Editing an antibody against Burkholderia thailandensis BTH_I0359

The binder covers a mostly helical surface of BTH_I0359, a protein from Burkholderia thailandensis, where acidic side chains lie beside a hydrophobic patch. Every effect on binding described here, like every structure, is predicted by computation and not measured.

Target sequence: MQMIYNSPNYCVVEFPPQDGHHAMNSGGYEIVDKNAQREIFIDGELAARFREHVKQLIQAEPSLDEVDEFLGQFDSLMTQPVVLH

Starting antibody Fv: VH: QVQLVQSGAEVKKPGASVKVSCKAFGYTFTSYRLHWVRQAPGQGLEWVGWIRPNSGNTNYAQKFQGRVTMTRDTSISTAYMELSRLRSDDTAVYYCARLLASRFTSAIWGQGTMVTVSS VL: DIQMTQSPSSVSASVGDRVTIACRASESVGIFLNWYQQRPGKAPQLLIYAFNTLQSGVPSRFSGSGSGTDFTLTINSLQPEDFATYYCQQNFTLTPTFGGGTKLEIK

Structure prediction before any mutation:
Amino acid sequence: MQMIYNSPNYCVVEFPPQDGHHAMNSGGYEIVDKNAQREIFIDGELAARFREHVKQLIQAEPSLDEVDEFLGQFDSLMTQPVVLH
Amino acid sequence: QVQLVQSGAEVKKPGASVKVSCKAFGYTFTSYRLHWVRQAPGQGLEWVGWIRPNSGNTNYAQKFQGRVTMTRDTSISTAYMELSRLRSDDTAVYYCARLLASRFTSAIWGQGTMVTVSS
Amino acid sequence: DIQMTQSPSSVSASVGDRVTIACRASESVGIFLNWYQQRPGKAPQLLIYAFNTLQSGVPSRFSGSGSGTDFTLTINSLQPEDFATYYCQQNFTLTPTFGGGTKLEIK
Repeated sequence: MQMIYNSPNYCVVEFPPQDGHHAMNSGGYEIVDKNAQREIFIDGELAARFREHVKQLIQAEPSLDEVDEFLGQFDSLMTQPVVLH
Repeated sequence: QVQLVQSGAEVKKPGASVKVSCKAFGYTFTSYRLHWVRQAPGQGLEWVGWIRPNSGNTNYAQKFQGRVTMTRDTSISTAYMELSRLRSDDTAVYYCARLLASRFTSAIWGQGTMVTVSS
Repeated sequence: DIQMTQSPSSVSASVGDRVTIACRASESVGIFLNWYQQRPGKAPQLLIYAFNTLQSGVPSRFSGSGSGTDFTLTINSLQPEDFATYYCQQNFTLTPTFGGGTKLEIK
């Protein structure tokens, strides 16, 4: 796994695709809202759509504010507390 | 407060060009893409394109490629859309808008600029 | 470009009715679907973003649902001020597109 984005408001961790019985060929992402201390893990089709959208967004040379606003669209889906280590 | 204020109505003849301005207030103009959307009388919303004010990068709907130019002046927080070789079916209200919304910001639309193309 | 198809194009309803408006994308847009309300002579106003999240100040009688390609705006207990045209808009690609609109008329 690798942290691919880190701002004062959000971080995103990429989980690589794995071979096996489960359909995680596109991999997965953990999106953390630092201010709300909540997170979501996305995989499958939603992770594939997320990856495609992020790729398009990066090609448009976004500001950090724009990336944070994009991630902010997931706030209503974040129902799990952040797991501390 | 946060708003987008557009230039006034325009009446043009076919073949002419029009340039509409959009001035941003109350937010960091360079941080967000600014979209242009038009609406013909009694019709739906049609996306024209966007500009990224920081870089000046643009993206236009295929229908408008070669006829539309979007620019900005960051020193006065103002975006411009120029449409050339006007036709009667370009008659519409032209809006500028910040379309992305999240818990941080709201979508914002300008008041619209009526462009009438008639002989 | 992703085509957005709304249905119906218009609907007549009475105050207190439940109204449902459909929006279909030509390919999956994930969660990246917005709903706008436009009153006559006014600019559009955002109602819902990320398919089901209400914009601040929007009454709870509005709700969004769906996934991927098929989305629904629902108005529970229609009020006189809800008389407007409604648009869906995909925000998945760098070339956002709008549905054709649904005009809501009160009987």

Binder residues carry H: or L: for the heavy or light chain and are numbered sequentially along each chain. Target residues have no prefix. Initially, the heavy chain faces D65, E66, E69 and D75, while the light chain covers R49, H53, F70 and F74. Each round is compared with the parent sequence, the best design so far, and edits carry forward only when they improve on it.

Q: What does H:T105K + L:T53H do in round 1?

A: It ranks about the same. In CDR-H3, lysine still touches E69 but loses threonine's hydrogen bond and forms no salt bridge. The CDR-L2 histidine keeps a hydrogen bond to S76, adds one to its backbone and reaches D75. Gain and loss may cancel.

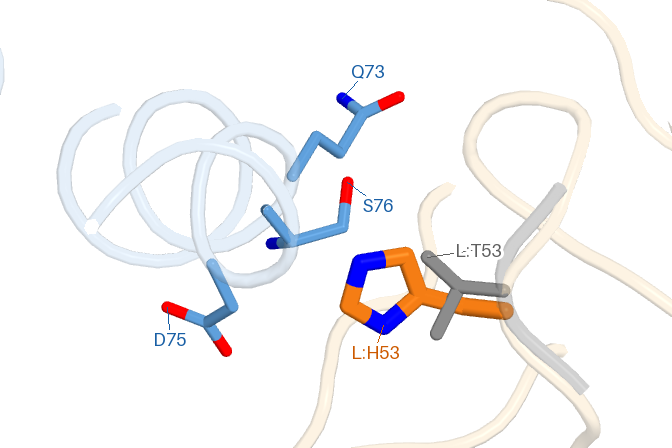
L:T53H is shown near Q73, D75 and S76, with the old side chain gray, the new one orange and target residues blue. Throughout, dashed lines are the polar contacts of just the one model drawn; only those that persist from model to model count as bonds in the text.

Q: How does H:L100H + H:T105K fare in round 2?

A: The ranking is essentially unchanged. Histidine, replacing a CDR-H3 leucine that rests against E69, hydrogen-bonds to that glutamate and touches E66. The lysine, however, has no lasting contact, and H:S31 loses D65, possibly offsetting the new bond.

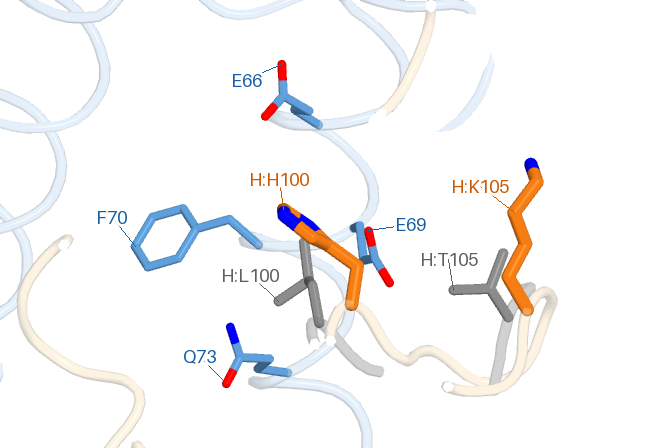
H:L100H + H:T105K is shown with E66, E69, F70 and Q73.

Q: Round 3 tries H:F104I + L:S28D. What happens?

A: The pair ranks level with the parent sequence. Isoleucine gives up faint contacts with Y10 and E69. The CDR-L1 aspartate forms a salt bridge with R49, which serine only grazes, but also lies near E45, so repulsion may counter the attraction.

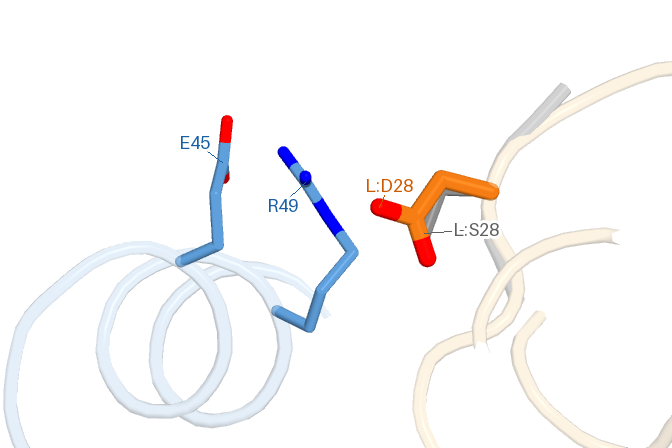
L:S28D appears beside E45 and R49.

Q: What about H:L100Y alone in round 4?

A: It ranks worse. Leucine lies against E69, whereas the tyrosine variant cannot be placed reliably on the target. A large, rigid ring may fit poorly here, though there are no trustworthy contacts to confirm it.

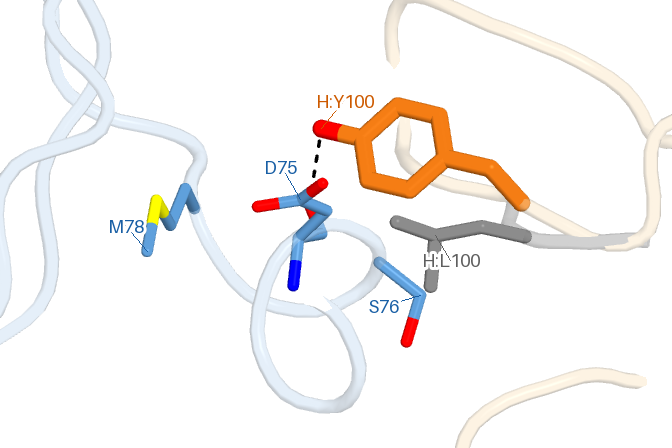
H:L100Y is shown with D75, S76 and M78, the old binder overlaid on the new pose.

Q: Where does L:F32L + L:T53E land in round 5?

A: It ranks far worse. In the parent sequence, L:F32 nestles among H53, F70, Q73 and F74, and L:T53 hydrogen-bonds to S76. The edited binder has no dependable placement. Losing the ring could loosen the aromatic cluster, and glutamate could be repelled by this acidic surface, but neither edit is tested alone.

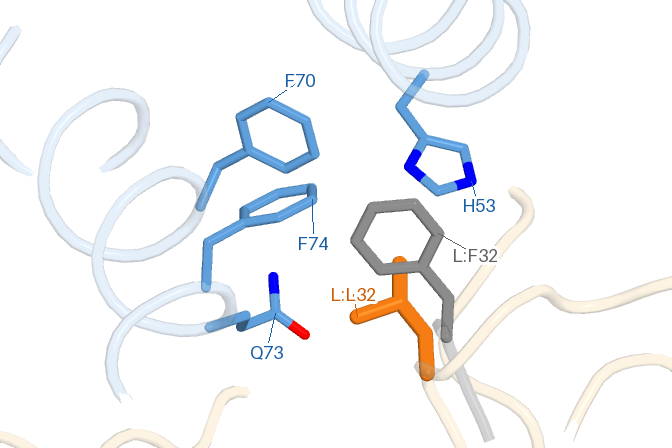
L:F32L is drawn among H53, F70, Q73 and F74.

Q: What follows from H:R52L + H:F104I in round 6?

A: The design ranks better and becomes the parent sequence. In CDR-H2, leucine gives up arginine's salt bridge to E66 and its bond to the A60 backbone. H:R33 now bonds to that backbone and lies against E66, while isoleucine only brushes Y10. Perhaps H:R33 serves this spot better without a second arginine nearby, although either edit could be responsible.

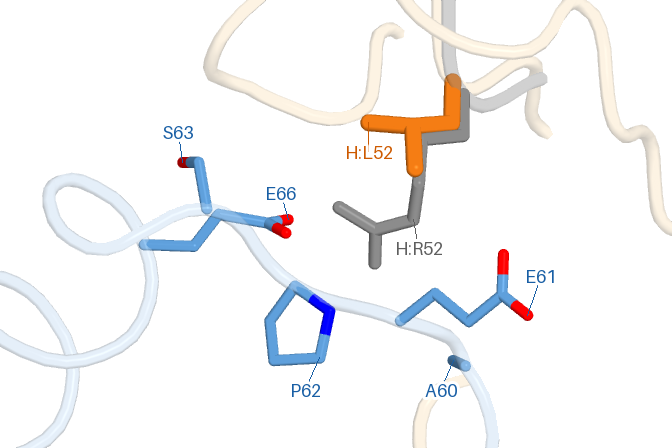
H:R52L is shown with A60, E61, P62, S63 and E66.

Q: Round 7 brings H:S106G + L:G30A. How does it compare?

A: It ranks better, and both edits are kept. The alanine methyl in CDR-L1 settles against R49, which glycine scarcely reaches. Arginine's hydrocarbon stem can suit such a small nonpolar group. Heavy position 106 has no steady contact before or after, but glycine could alter the loop, so the credit stays with the pair.

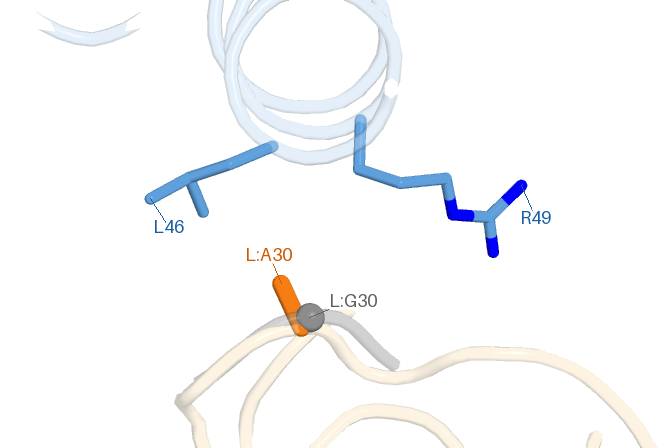
L:G30A appears with L46 and R49.

Q: What does H:N57K + L:T93R do in round 8?

A: The result ranks slightly worse. In CDR-H2, lysine exchanges a faint E61 contact for a hydrogen bond to the Q59 backbone. The CDR-L3 arginine, replacing a threonine that skims H53 and Q56, pairs with E52 but approaches the positive R49. L:E27 also loses its salt bridge to R49, which may outweigh the gains.

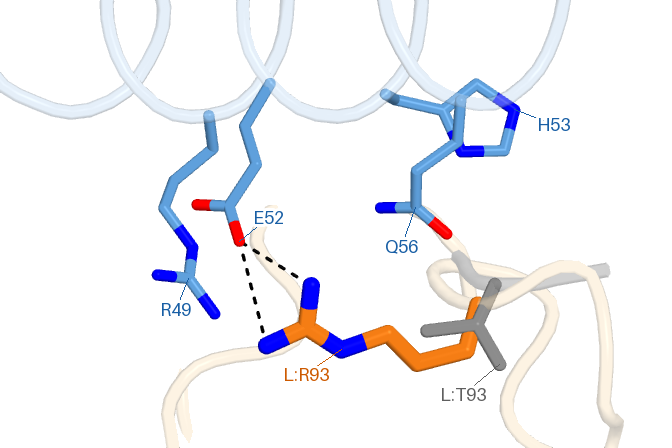
L:T93R is shown with R49, E52, H53 and Q56.

Q: How does H:L100T + L:N91Y fare in round 9?

A: It ranks slightly worse than the parent sequence. Threonine retains leucine's contact with E69 but not F70. Tyrosine in CDR-L3 turns a marginal Q73 contact into a hydrogen bond, while H:R103 loses its salt bridge to D75. The cost cannot be assigned to either edit.

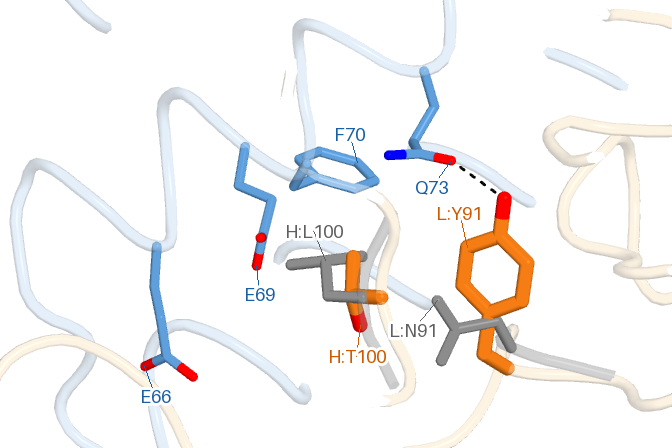
H:L100T + L:N91Y is drawn with E66, E69, F70 and Q73.

Q: Round 10 tests H:L52N + L:T93R. What results?

A: This pair ranks slightly better and is carried forward. Where leucine hardly reaches the target, asparagine hydrogen-bonds to the backbones of A60 and E61, and H:N57 gains a bond to E61. Arginine again sits between attraction to E52 and repulsion from R49. A short amide plausibly suits the exposed backbone at this helix end, though its effect is not isolated.

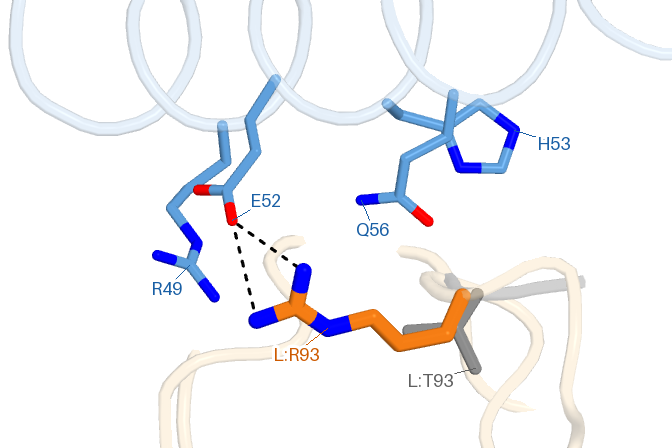
L:T93R appears among R49, E52, H53 and Q56.

Q: What is the effect of H:L100G in round 11?

A: Glycine ranks better and joins the parent sequence. Leucine's contacts with E66, E69 and F70 shrink to a faint touch on E69, so the contacts do not explain the gain. Glycine may let CDR-H3 adopt a more comfortable shape.

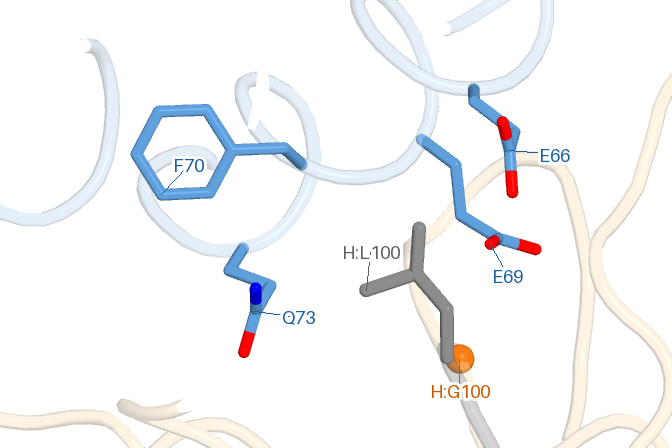
H:L100G is shown with E66, E69, F70 and Q73.

Q: Where does H:I104F + L:Q55H land in round 12?

A: It ranks about even. Phenylalanine adds N9 to isoleucine's contact with Y10, and light position 55 in CDR-L2 stays off the target. Elsewhere, L:L94 gains a backbone bond to Q56 as L:E27 and L:S28 lose polar links to R49.

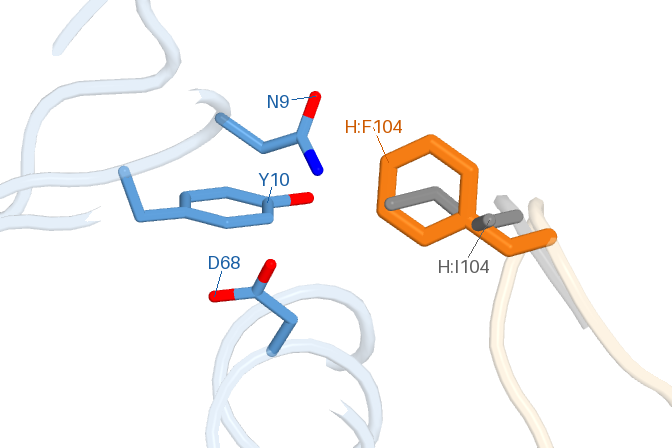
H:I104F appears with N9, Y10 and D68.

Q: And L:L94A in round 13?

A: The ranking hardly moves. Shortening this CDR-L3 side chain removes its contact with L57, while its backbone gains a hydrogen bond to Q56. Leucine's bulk seems dispensable here.

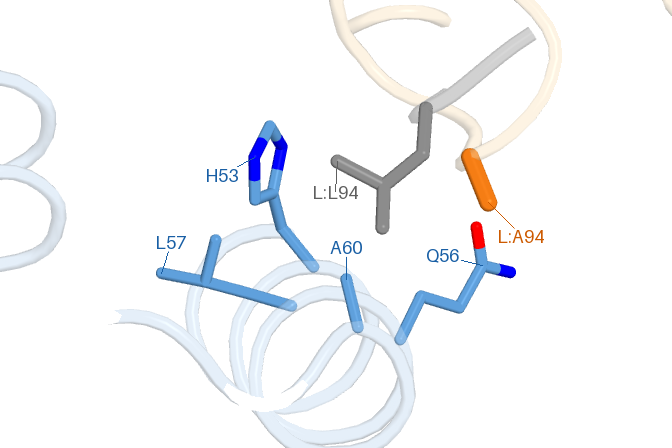
L:L94A is drawn with H53, Q56, L57 and A60.

Q: What does L:T95S do in round 14?

A: It leaves the ranking much as it is. Neither side chain at this CDR-L3 position steadily engages the target, so losing a methyl group probably matters little.

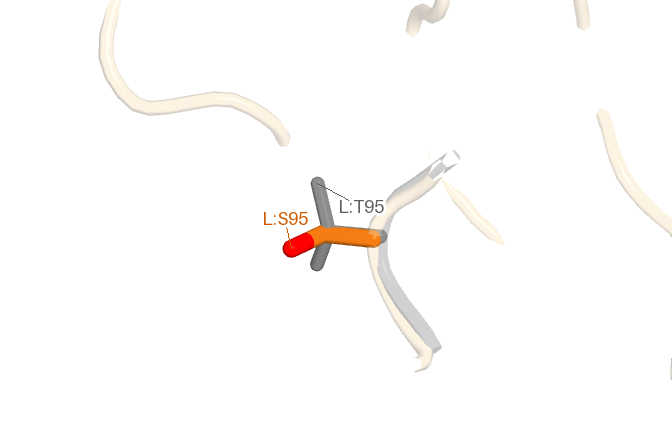
L:T95S is shown with no target residue close enough to draw.

Q: Round 15 applies H:N57K + H:R103P. How does it fare?

A: It ranks slightly better, so both edits stay. Lysine trades asparagine's bond to E61 for one to the Q59 backbone. In CDR-H3, proline surrenders arginine's salt bridges with D33 and D75 and lies against G72 and D75. Exposed salt bridges can be worth little, and a compact ring may suit the flat surface at a glycine, but the edits are not separated.

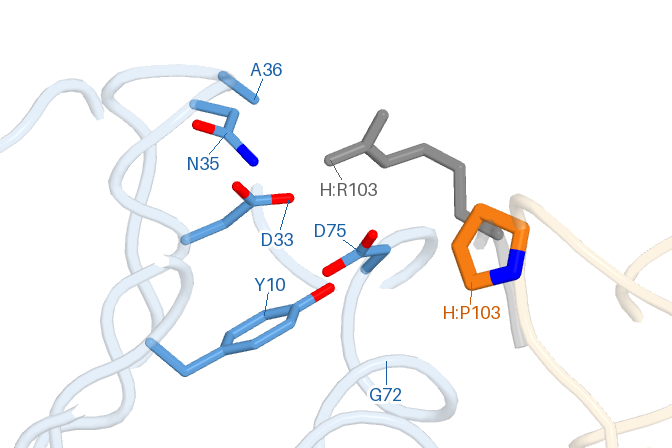
H:R103P is shown with Y10, D33, G72 and D75 among its neighbours.

Q: What comes of L:F32Y + L:F92E in round 16?

A: The design ranks worse. Tyrosine preserves the contacts with F70, Q73 and F74. In CDR-L3, glutamate keeps the backbone bond to H53 and pairs with R49, but phenylalanine's packing across R49, E52 and H53 disappears, as does the salt bridge from L:R93 to E52. That lost packing is a plausible cause, though the tyrosine hydroxyl may also carry a cost.

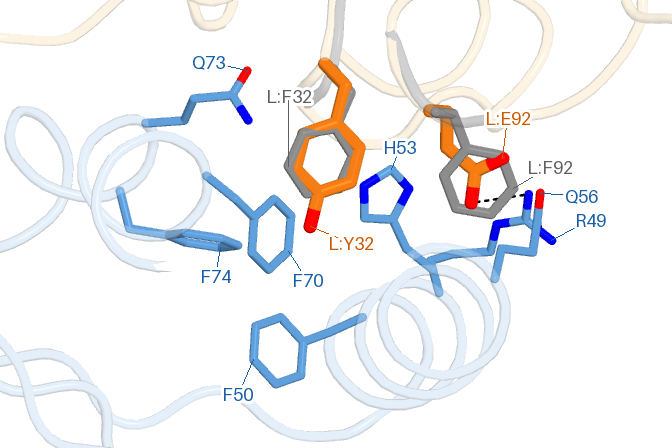
L:F32Y + L:F92E is drawn with neighbours including R49, H53, F70, Q73 and F74.

Q: How does H:G100I + H:P103R compare in round 17?

A: It roughly ties with the parent sequence. Isoleucine meets E69 and F70, and arginine restores the D33 and D75 salt bridges and bonds to Y10. Meanwhile, H:R98 loses its salt bridge to E69 and H:R33 its backbone bond to E66, which may cancel those gains.

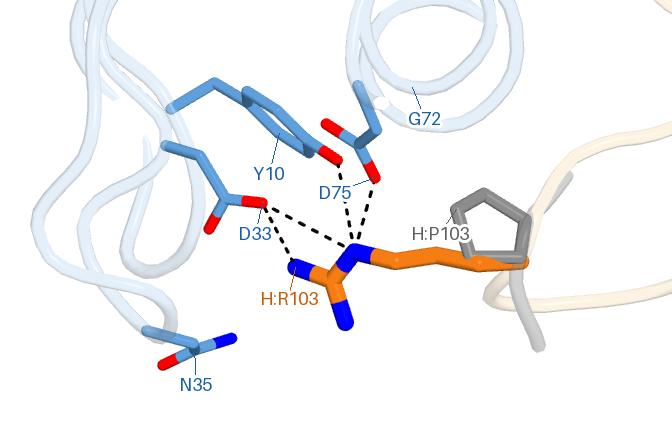
H:P103R appears with Y10, D33, N35, G72 and D75.

Q: Round 18 makes the reversion L:R93T. What happens?

A: It ranks about the same, and arginine stays. Threonine touches Q56, shedding both the salt bridge to E52 and the like-charge approach to R49. This hints that H:L52N matters more in round 10, although the background has since changed.

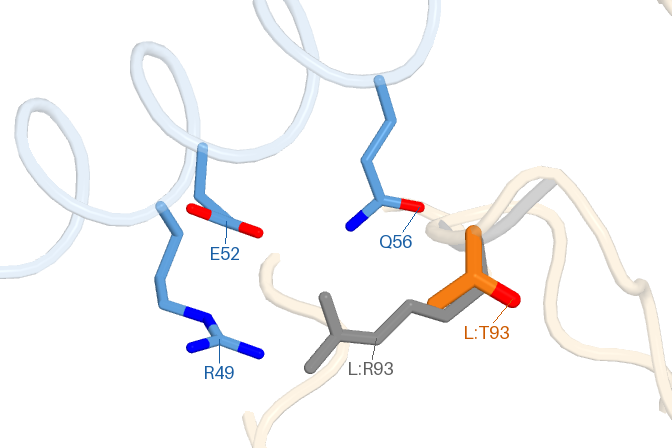
L:R93T is shown with R49, E52 and Q56.

Q: What does H:S31H do in round 19?

A: Histidine ranks slightly better and is kept. It preserves serine's backbone bond to S63 and hydrogen bond to D65, and this CDR-H1 residue now also rests against S63. A larger polar side chain probably covers more surface without sacrificing those bonds.

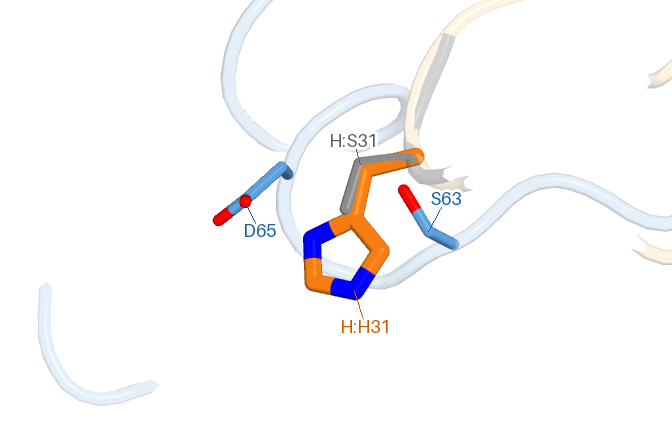
H:S31H appears beside S63 and D65.

The best design overall comes from round 19. It ranks far better than the start, has a confidently predicted interface, and carries H:S31H + H:R52N + H:N57K + H:L100G + H:R103P + H:F104I + H:S106G + L:G30A + L:T93R.

Final sequence: VH: QVQLVQSGAEVKKPGASVKVSCKAFGYTFTHYRLHWVRQAPGQGLEWVGWINPNSGKTNYAQKFQGRVTMTRDTSISTAYMELSRLRSDDTAVYYCARLGASPITGAIWGQGTMVTVSS VL: DIQMTQSPSSVSASVGDRVTIACRASESVAIFLNWYQQRPGKAPQLLIYAFNTLQSGVPSRFSGSGSGTDFTLTINSLQPEDFATYYCQQNFRLTPTFGGGTKLEIK

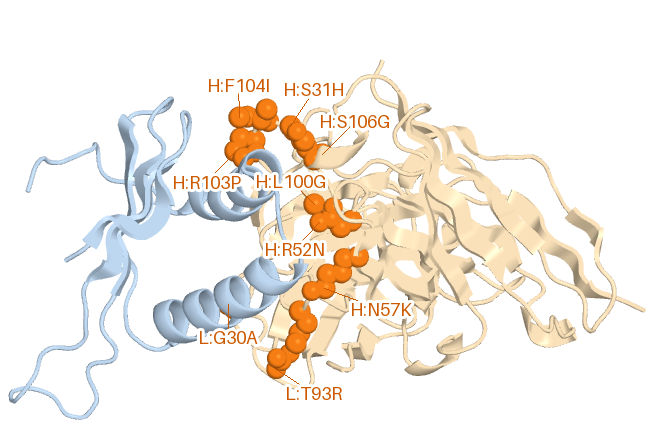
The whole final complex is shown with the target pale blue, the binder pale orange and side chains that differ from the start as orange spheres.

Against this target, the predictions favor a light chain that supplies aromatic and nonpolar surface: L:F32 against F70, Q73 and F74, L:I31 against F74 and L77, L:F92 across R49, E52 and H53, and a small L:A30 beside R49. From the heavy chain they favor polar partners for the acidic stretch, with H:H31 at D65, H:R33 at E66, and H:R98 and H:T105 at E69. H:N52 and H:K57 offer hydrogen bonds to the backbone from Q59 to E61. Of the retained edits, only glycine at heavy position 100 and histidine at heavy position 31 show a benefit on their own.

The predictions argue against tyrosine at heavy position 100 and, on the evidence of paired edits, against removing the ring of L:F32 or L:F92 or placing glutamate at light position 53. Added salt bridges do not reliably improve predicted binding, particularly around E45, R49 and E52, where a charge drawn to one residue can be repelled by its neighbour.